Biochemist: A lone tryptophan sits in a loop at this site on a DRBM domain-containing protein from Trifolieae.

The target sequence is: MYKAQLQELCQRQMWNLPKYSTQQNGGLPHNPSFKASVVVNGVTFITSDAFKTTKEAQNQAALVAFTNLSSSPPSGTLSLHVFALFP

The starting antibody Fv is: VH: QVQLQESGPGLVKPSQTLSLTCTVSGDSRSVPQWNWIRQPPGKGLEYIGYIFRSGNANYNPSLKSRVTISRDTSKNQFSLKLSSVTAADTAVYYCASNELSYWGQGTLVTVSS VL: DVVMTQTPLSLPVTLGQPASISCKSSQSLVAGGGIILLNWFQQRPGQSPKRLISLASDRDSGVPDRFSGSGSGTDFTLKISRVEAEDVGVYYCWQLLYARQTFGQGTKLEIK

Backbone model:
Amino acid sequence: MYKAQLQELCQRQMWNLPKYSTQQNGGLPHNPSFKASVVVNGVTFITSDAFKTTKEAQNQAALVAFTNLSSSPPSGTLSLHVFALFP
Amino acid sequence: QVQLQESGPGLVKPSQTLSLTCTVSGDSRSVPQWNWIRQPPGKGLEYIGYIFRSGNANYNPSLKSRVTISRDTSKNQFSLKLSSVTAADTAVYYCASNELSYWGQGTLVTVSS
Amino acid sequence: DVVMTQTPLSLPVTLGQPASISCKSSQSLVAGGGIILLNWFQQRPGQSPKRLISLASDRDSGVPDRFSGSGSGTDFTLKISRVEAEDVGVYYCWQLLYARQTFGQGTKLEIK
Repeated sequence: MYKAQLQELCQRQMWNLPKYSTQQNGGLPHNPSFKASVVVNGVTFITSDAFKTTKEAQNQAALVAFTNLSSSPPSGTLSLHVFALFP
Repeated sequence: QVQLQESGPGLVKPSQTLSLTCTVSGDSRSVPQWNWIRQPPGKGLEYIGYIFRSGNANYNPSLKSRVTISRDTSKNQFSLKLSSVTAADTAVYYCASNELSYWGQGTLVTVSS
Repeated sequence: DVVMTQTPLSLPVTLGQPASISCKSSQSLVAGGGIILLNWFQQRPGQSPKRLISLASDRDSGVPDRFSGSGSGTDFTLKISRVEAEDVGVYYCWQLLYARQTFGQGTKLEIK
């Protein structure tokens, strides 16, 4: 869902399409976990949480990007850490 | 092509609020994130914070109690306010785009009685 | 806080010779998906900083091929294959993974 919304936003802004990166982030061979990042127009968004599939991780990275790049973000949006982790 | 220009008073008295504006010209659609950075004369760079197109902002924790970054809903400007300034806040202030890919020319703000 | 340590702080180089600048972080800069959140900047005398490299190794448009970035984890290097007179200035690394995004102290490159 959010991947399509992010792509549509990029098209409206005449930005290059989003570029996703996903890697396995631990877990066991039968219970893997994944994190993702997405780059939109030179800005990087990451997931802080891990997910069971690459599709879920990418969709969450897309949510983080879309929420921060929309000029009218959804109210009550959880601000995920884009590239700022707290110790 | 994006161009950034800082503007605001060059002299601020101690305890007052430093207020700067960054104006974006050229293709403003290509600037989803705005940043402020400062450099005391003769010293290194210090990151202040950013604001996204959505209005979501994040600040350097050492300045968080004194700093506000905001955007003008008309999309071509964003601002920095730094309250309760001292001489330690004397610096060249820069605005920059997307992960610091483009920078303004900088503006010197001197804090002096 | 993530400490960014640059070496050397002063780098005199003969024209046409290579230069290498090290940047070490106190924490890994690898984020989800394997992306590396380290950028390099050049500040020529009297000018604003200019980004050279993003994501450890991606050269910005218009940056000469003699500049290259490498590294992962905590150890990063900016190399200039053949130093030119216009390369004089201060070079900074910057991490943007952790809150309180931090610059290194800077490396002043000079022609000797």

How do they meet?

Structural biologist: Every structure and binding outcome here is a computational estimate, with nothing measured. VH covers that tryptophan, W15, along with V43, F45 and a helix bearing N68 and L69. VL's CDR-L1 lies against the target's strands. Numbering is sequential along each chain, and residues without a VH or VL label are the target's.

Biochemist: What does R to Y at VH position 29 do?

Structural biologist: This CDR-H1 arginine only grazes Q13, M14 and W15. The replacement is predicted to be harmless but no help, so the starting design remains the incumbent, our running best. Tyrosine just brushes Q13, suggesting neither side chain contributes much.

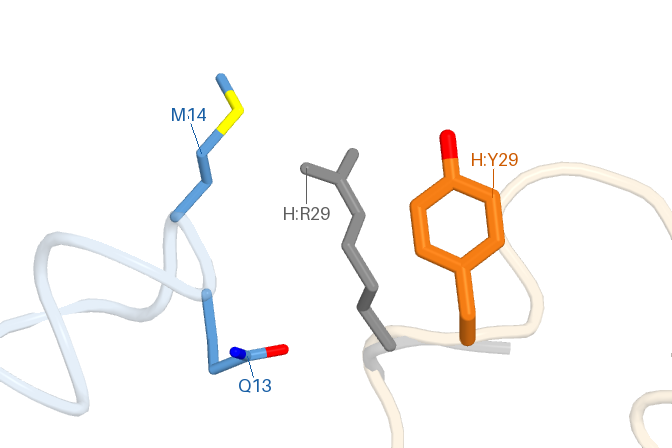
R to Y at VH position 29 near Q13 and M14, with the old side chain gray, the new orange and target residues blue. The close-ups each come from a single predicted structure, whose polar contacts are dashed; the description keeps to bonds found in a majority of the models.

Biochemist: And G to K at VL position 33?

Structural biologist: This CDR-L1 glycine lightly contacts S21, T22, Q23, K35 and A36. Lysine brings a large predicted loss. No reliable pose emerges, but a long, positive side chain may fit badly so near the strands and K35.

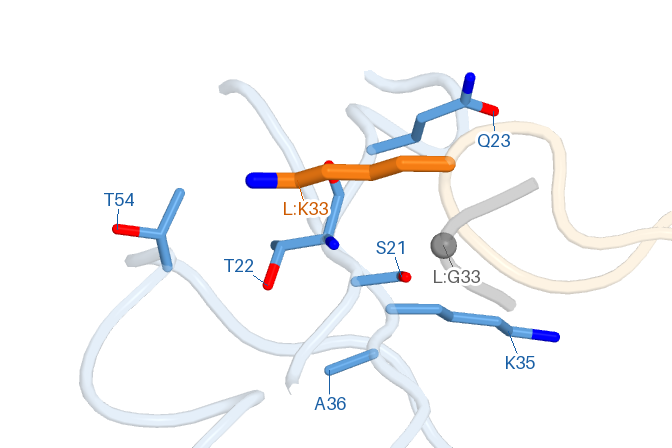
G to K at VL position 33, overlaid on the earlier pose near S21, Q23 and K35.

Biochemist: What about Y to I at VH position 50?

Structural biologist: The tyrosine, in CDR-H2, has no consistent target contact. The variant is a much poorer predicted binder and cannot be placed confidently. Contacts don't explain this; perhaps the ring supports the antibody's own loops.

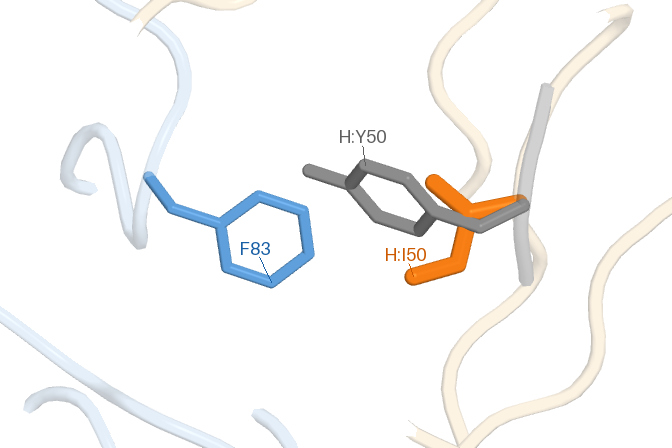
Y to I at VH position 50, overlaid on the earlier pose near F83.

Biochemist: How does E to H at VH position 99 fare?

Structural biologist: This CDR-H3 glutamate rests against V43 and T44, hydrogen bonding to T44's backbone and side chain. Histidine is predicted to be very harmful. Its pose is uncertain, but the ring probably cannot reproduce the carboxylate's bonds.

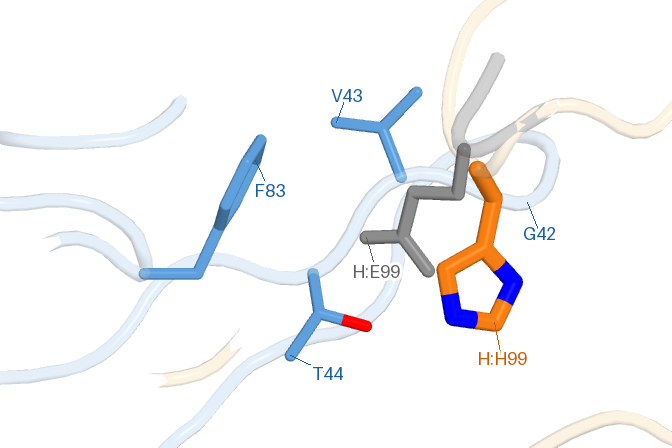
E to H at VH position 99, overlaid on the earlier pose near G42, V43 and T44.

Biochemist: And L to D at VL position 96?

Structural biologist: That CDR-L3 leucine makes no persistent contact with the target. With aspartate, the antibody is expected to be a far weaker binder, with no dependable pose. Burying a charge might disturb the antibody itself, though the contacts give no answer.

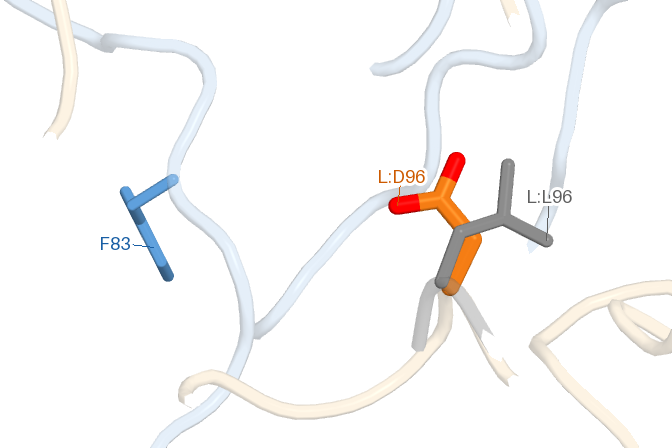
L to D at VL position 96, shown with F83.

Biochemist: What happens with N to V at VH position 98?

Structural biologist: The CDR-H3 asparagine hydrogen bonds to N41's backbone and leans on V43. This is a predicted loss. Valine meets G42 instead, and its inability to make that side-chain hydrogen bond is the likely cost.

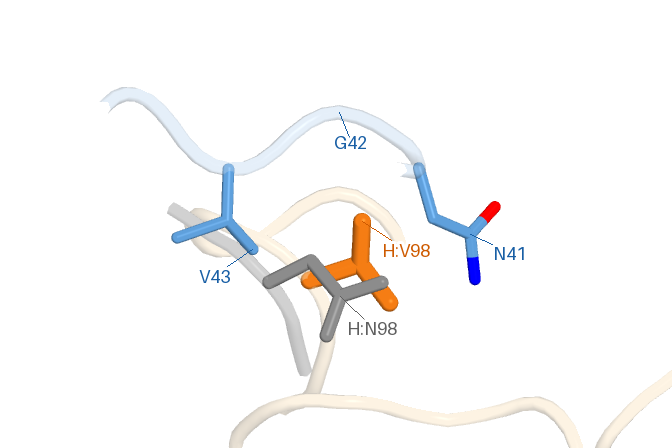
N to V at VH position 98, beside N41, G42 and V43.

Biochemist: And A to G at VL position 99?

Structural biologist: This CDR-L3 alanine hardly reaches A84. Predicted binding is essentially unchanged, and the incumbent stays. Glycine skims F86 and P87, so the methyl group seems dispensable.

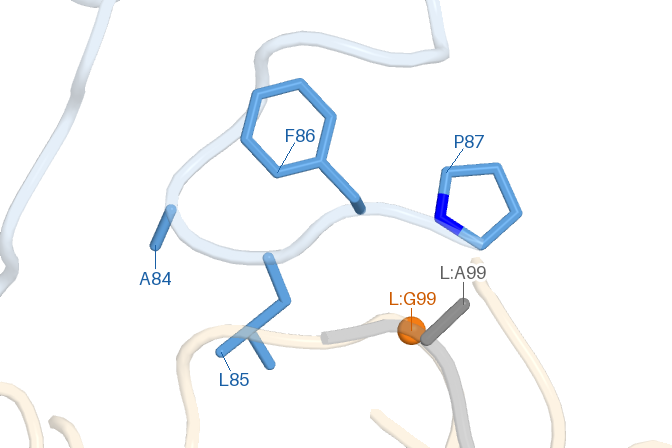
A to G at VL position 99, near A84, F86 and P87.

Biochemist: What of L to E at VL position 96?

Structural biologist: Again, the leucine has no regular target partner. Glutamate gives a large predicted loss and no trustworthy pose. Both acids fare badly despite their different lengths, which suggests a need for hydrophobic packing within the antibody.

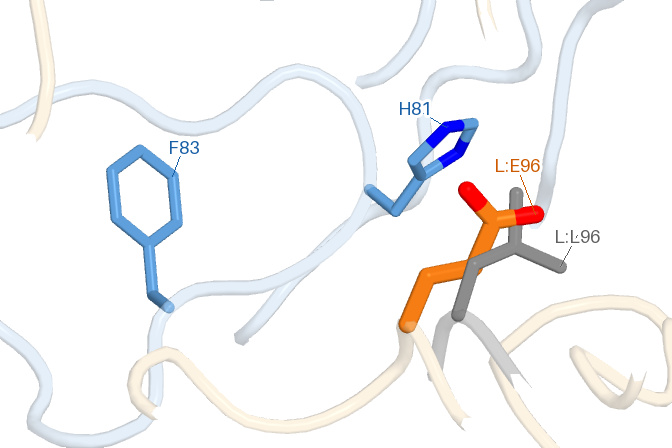
L to E at VL position 96, shown with H81 and F83.

Biochemist: How about N to T at VH position 98?

Structural biologist: Asparagine supplies the bond to N41's backbone and contact with V43. The variant is a poorer predicted binder. Threonine touches G42 and V43 but misses N41, so polarity without enough reach seems insufficient.

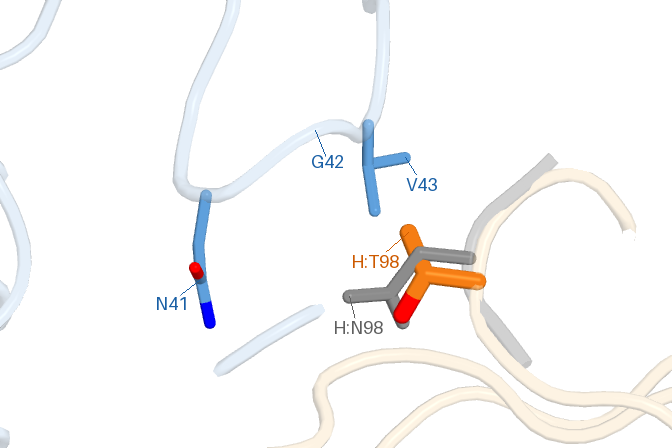
N to T at VH position 98, beside N41, G42 and V43.

Biochemist: And N to Q at VH position 98?

Structural biologist: The same N41 and V43 contacts are at stake. This replacement is predicted to be neutral and isn't carried forward. Glutamine keeps both and adds G42. All three replacements here cost VH E99 its packing against T44, so the retained N41 bond probably sets glutamine apart.

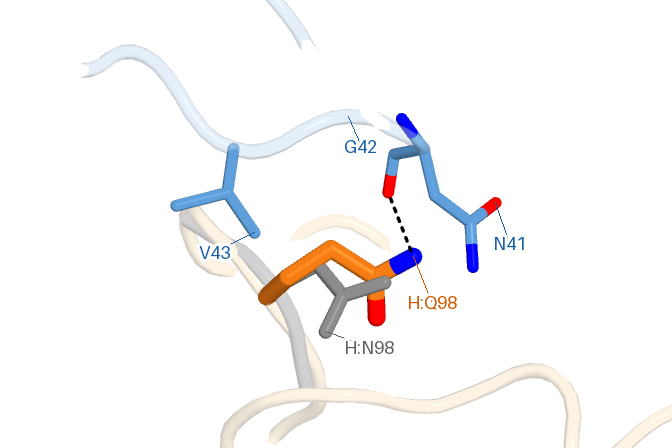
N to Q at VH position 98, beside N41, G42 and V43.

Biochemist: What does E to G at VH position 99 give?

Structural biologist: Glutamate contacts V43 and hydrogen bonds with T44. The glycine variant is expected to be a much weaker binder, and its placement is unresolved. Removing the side chain presumably forfeits those bonds and may loosen the loop.

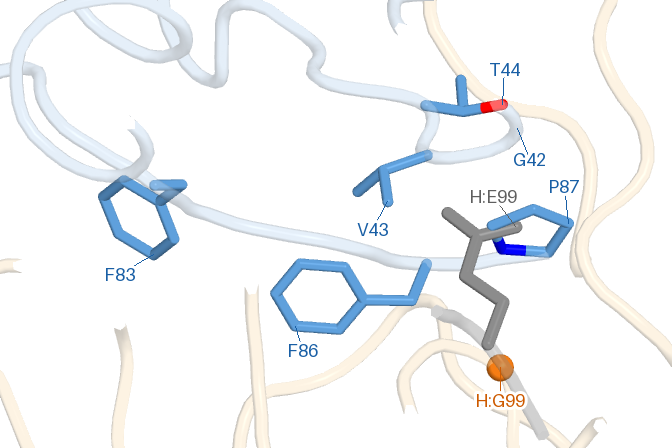
E to G at VH position 99, shown with G42, V43 and T44.

Biochemist: And F to M at VH position 52?

Structural biologist: This CDR-H2 phenylalanine lies against V43, F45 and N68. The variant is a better predicted binder and becomes the incumbent. Methionine keeps F45 and N68 but leaves V43. Elsewhere, VL G32 gains a backbone-to-backbone hydrogen bond with S37, and VL Y98 meets P87. A flexible hydrophobic side chain may let the whole Fv settle more comfortably.

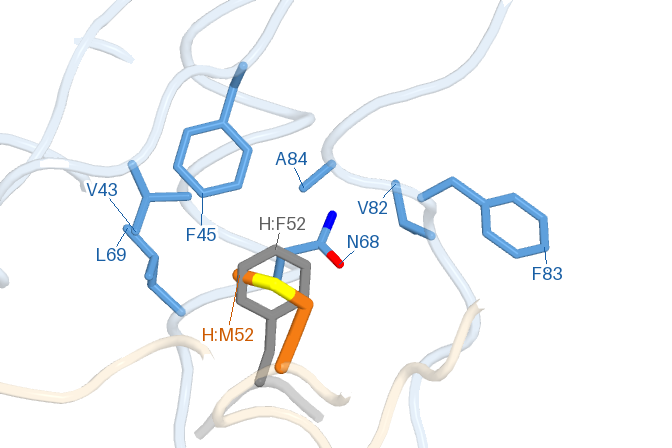
F to M at VH position 52, among V43, F45, N68 and L69.

Biochemist: On that background, what about G to H at VL position 34?

Structural biologist: This CDR-L1 glycine bonds to Q23 through its own backbone. The predicted loss is large. Histidine keeps that bond and adds packing and another hydrogen bond with Q23, but the incumbent's backbone pairing between VL G33 and K35 disappears. Loop shape may matter more than added contacts.

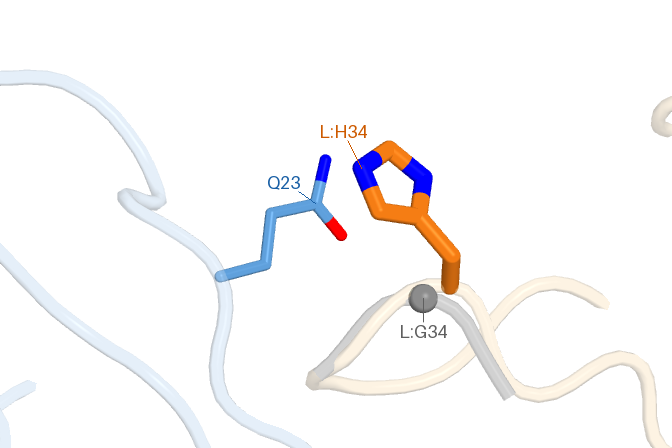
G to H at VL position 34, beside Q23.

Biochemist: And G to S at VL position 34?

Structural biologist: Glycine again offers its backbone bond to Q23. Serine is predicted to be harmful, though less so than histidine. That bond survives, while the backbone bonds from VH R29 to W15 and VH S30 to N41 go. Perhaps even a small side chain alters the loop and shifts the Fv.

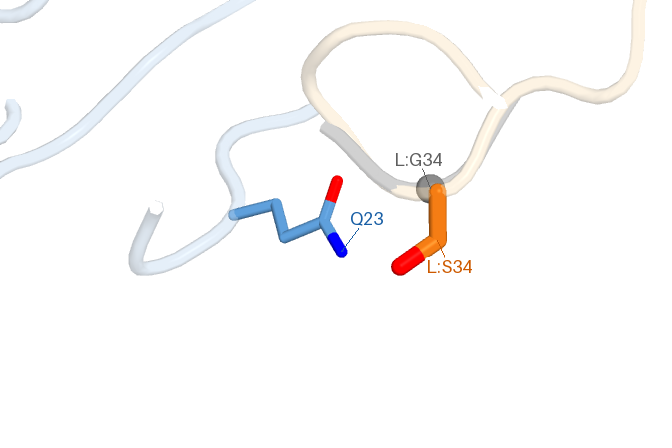
G to S at VL position 34, beside Q23.

Biochemist: What follows from G to T at VL position 33?

Structural biologist: In the incumbent, this glycine pairs backbone to backbone with K35. Threonine makes a far poorer predicted binder. It presses against K35, A36 and S37, but that pairing is lost, as are VL G32's bonds to S37. Together with lysine's result, this suggests the close approach leaves little room for a side chain.

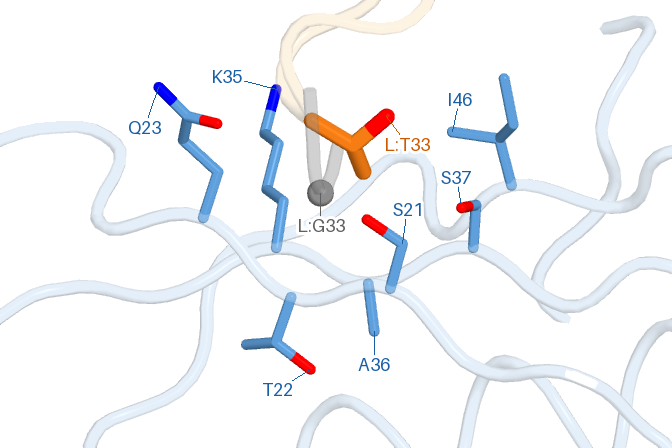
G to T at VL position 33, near K35, A36 and S37.

Biochemist: How does E to T at VH position 99 do?

Structural biologist: Glutamate engages V43 and both the backbone and hydroxyl of T44. Threonine brings a large predicted loss, without a convincing pose. Like histidine and glycine, it probably lacks the required combination of reach and hydrogen-bond acceptors.

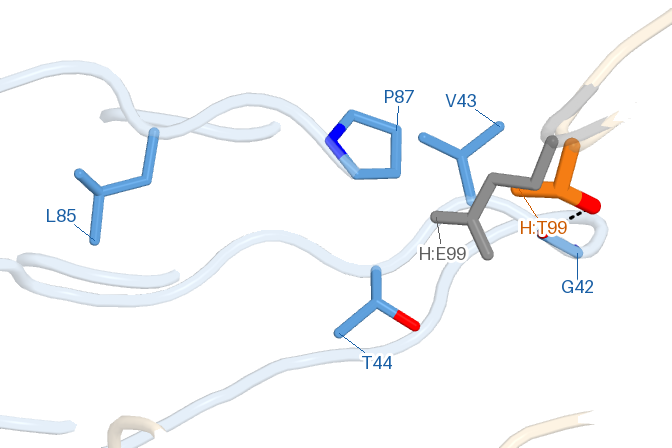
E to T at VH position 99, shown with G42, V43 and T44.

Biochemist: And P to V at VH position 32?

Structural biologist: This CDR-H1 proline sits against W15 and L69. Valine delivers a large predicted gain, making this variant the incumbent. It keeps both contacts and adds V43, while VH R53 gains a hydrogen bond to Q13 and contact with W15. Some contacts go, including VH Q33 against V43 and VL G32's backbone pairing with S37. The branched side chain probably fills this hydrophobic patch better.

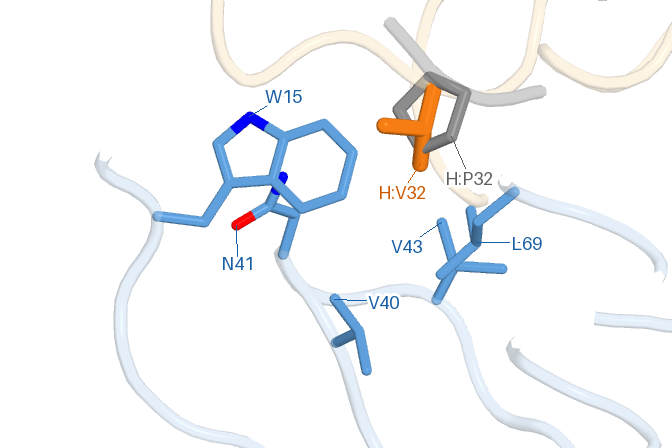
P to V at VH position 32, among W15, V40, V43 and L69.

Biochemist: Which design is best overall?

Structural biologist: The one combining F to M at VH position 52 with P to V at VH position 32. It is expected to be a far stronger binder than the start, and its interface is confidently modelled.

Its sequence is: VH: QVQLQESGPGLVKPSQTLSLTCTVSGDSRSVVQWNWIRQPPGKGLEYIGYIMRSGNANYNPSLKSRVTISRDTSKNQFSLKLSSVTAADTAVYYCASNELSYWGQGTLVTVSS VL: DVVMTQTPLSLPVTLGQPASISCKSSQSLVAGGGIILLNWFQQRPGQSPKRLISLASDRDSGVPDRFSGSGSGTDFTLKISRVEAEDVGVYYCWQLLYARQTFGQGTKLEIK

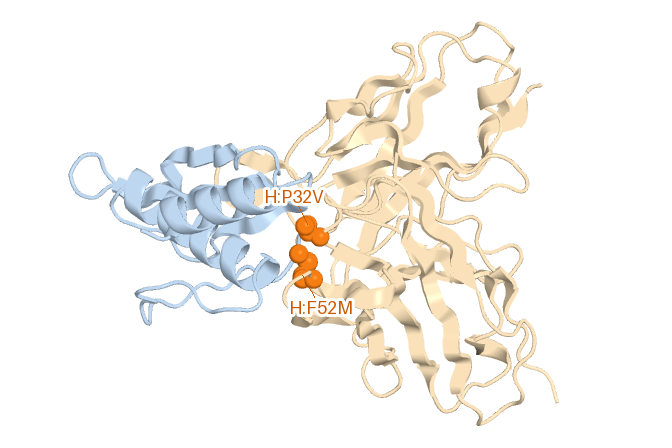
The whole final complex, with the target pale blue, the binder pale orange and the changed side chains, VH V32 and VH M52, as orange spheres.

Biochemist: So what does this target want from a binder?

Structural biologist: The predictions favor well-fitted hydrophobic side chains: valine at VH position 32 against W15, V43 and L69, and methionine at VH position 52 against F45 and N68. Beside these, they favor polar groups that reach the target's backbone: asparagine or glutamine at VH position 98 for N41, and glutamate at VH position 99 for T44. VH R53, VH S54 and VH N56 also bond to the helix around N68, though no variant tests them.

Along the strands, the predictions favor glycine at VL positions 33 and 34, whose backbones bond to K35 and Q23. They argue against adding side chains there, replacing the VH glutamate, putting valine or threonine at VH position 98, or introducing acids at VL position 96. They also favor keeping VH Y50, which, like VL L96, appears to matter without steadily touching the target.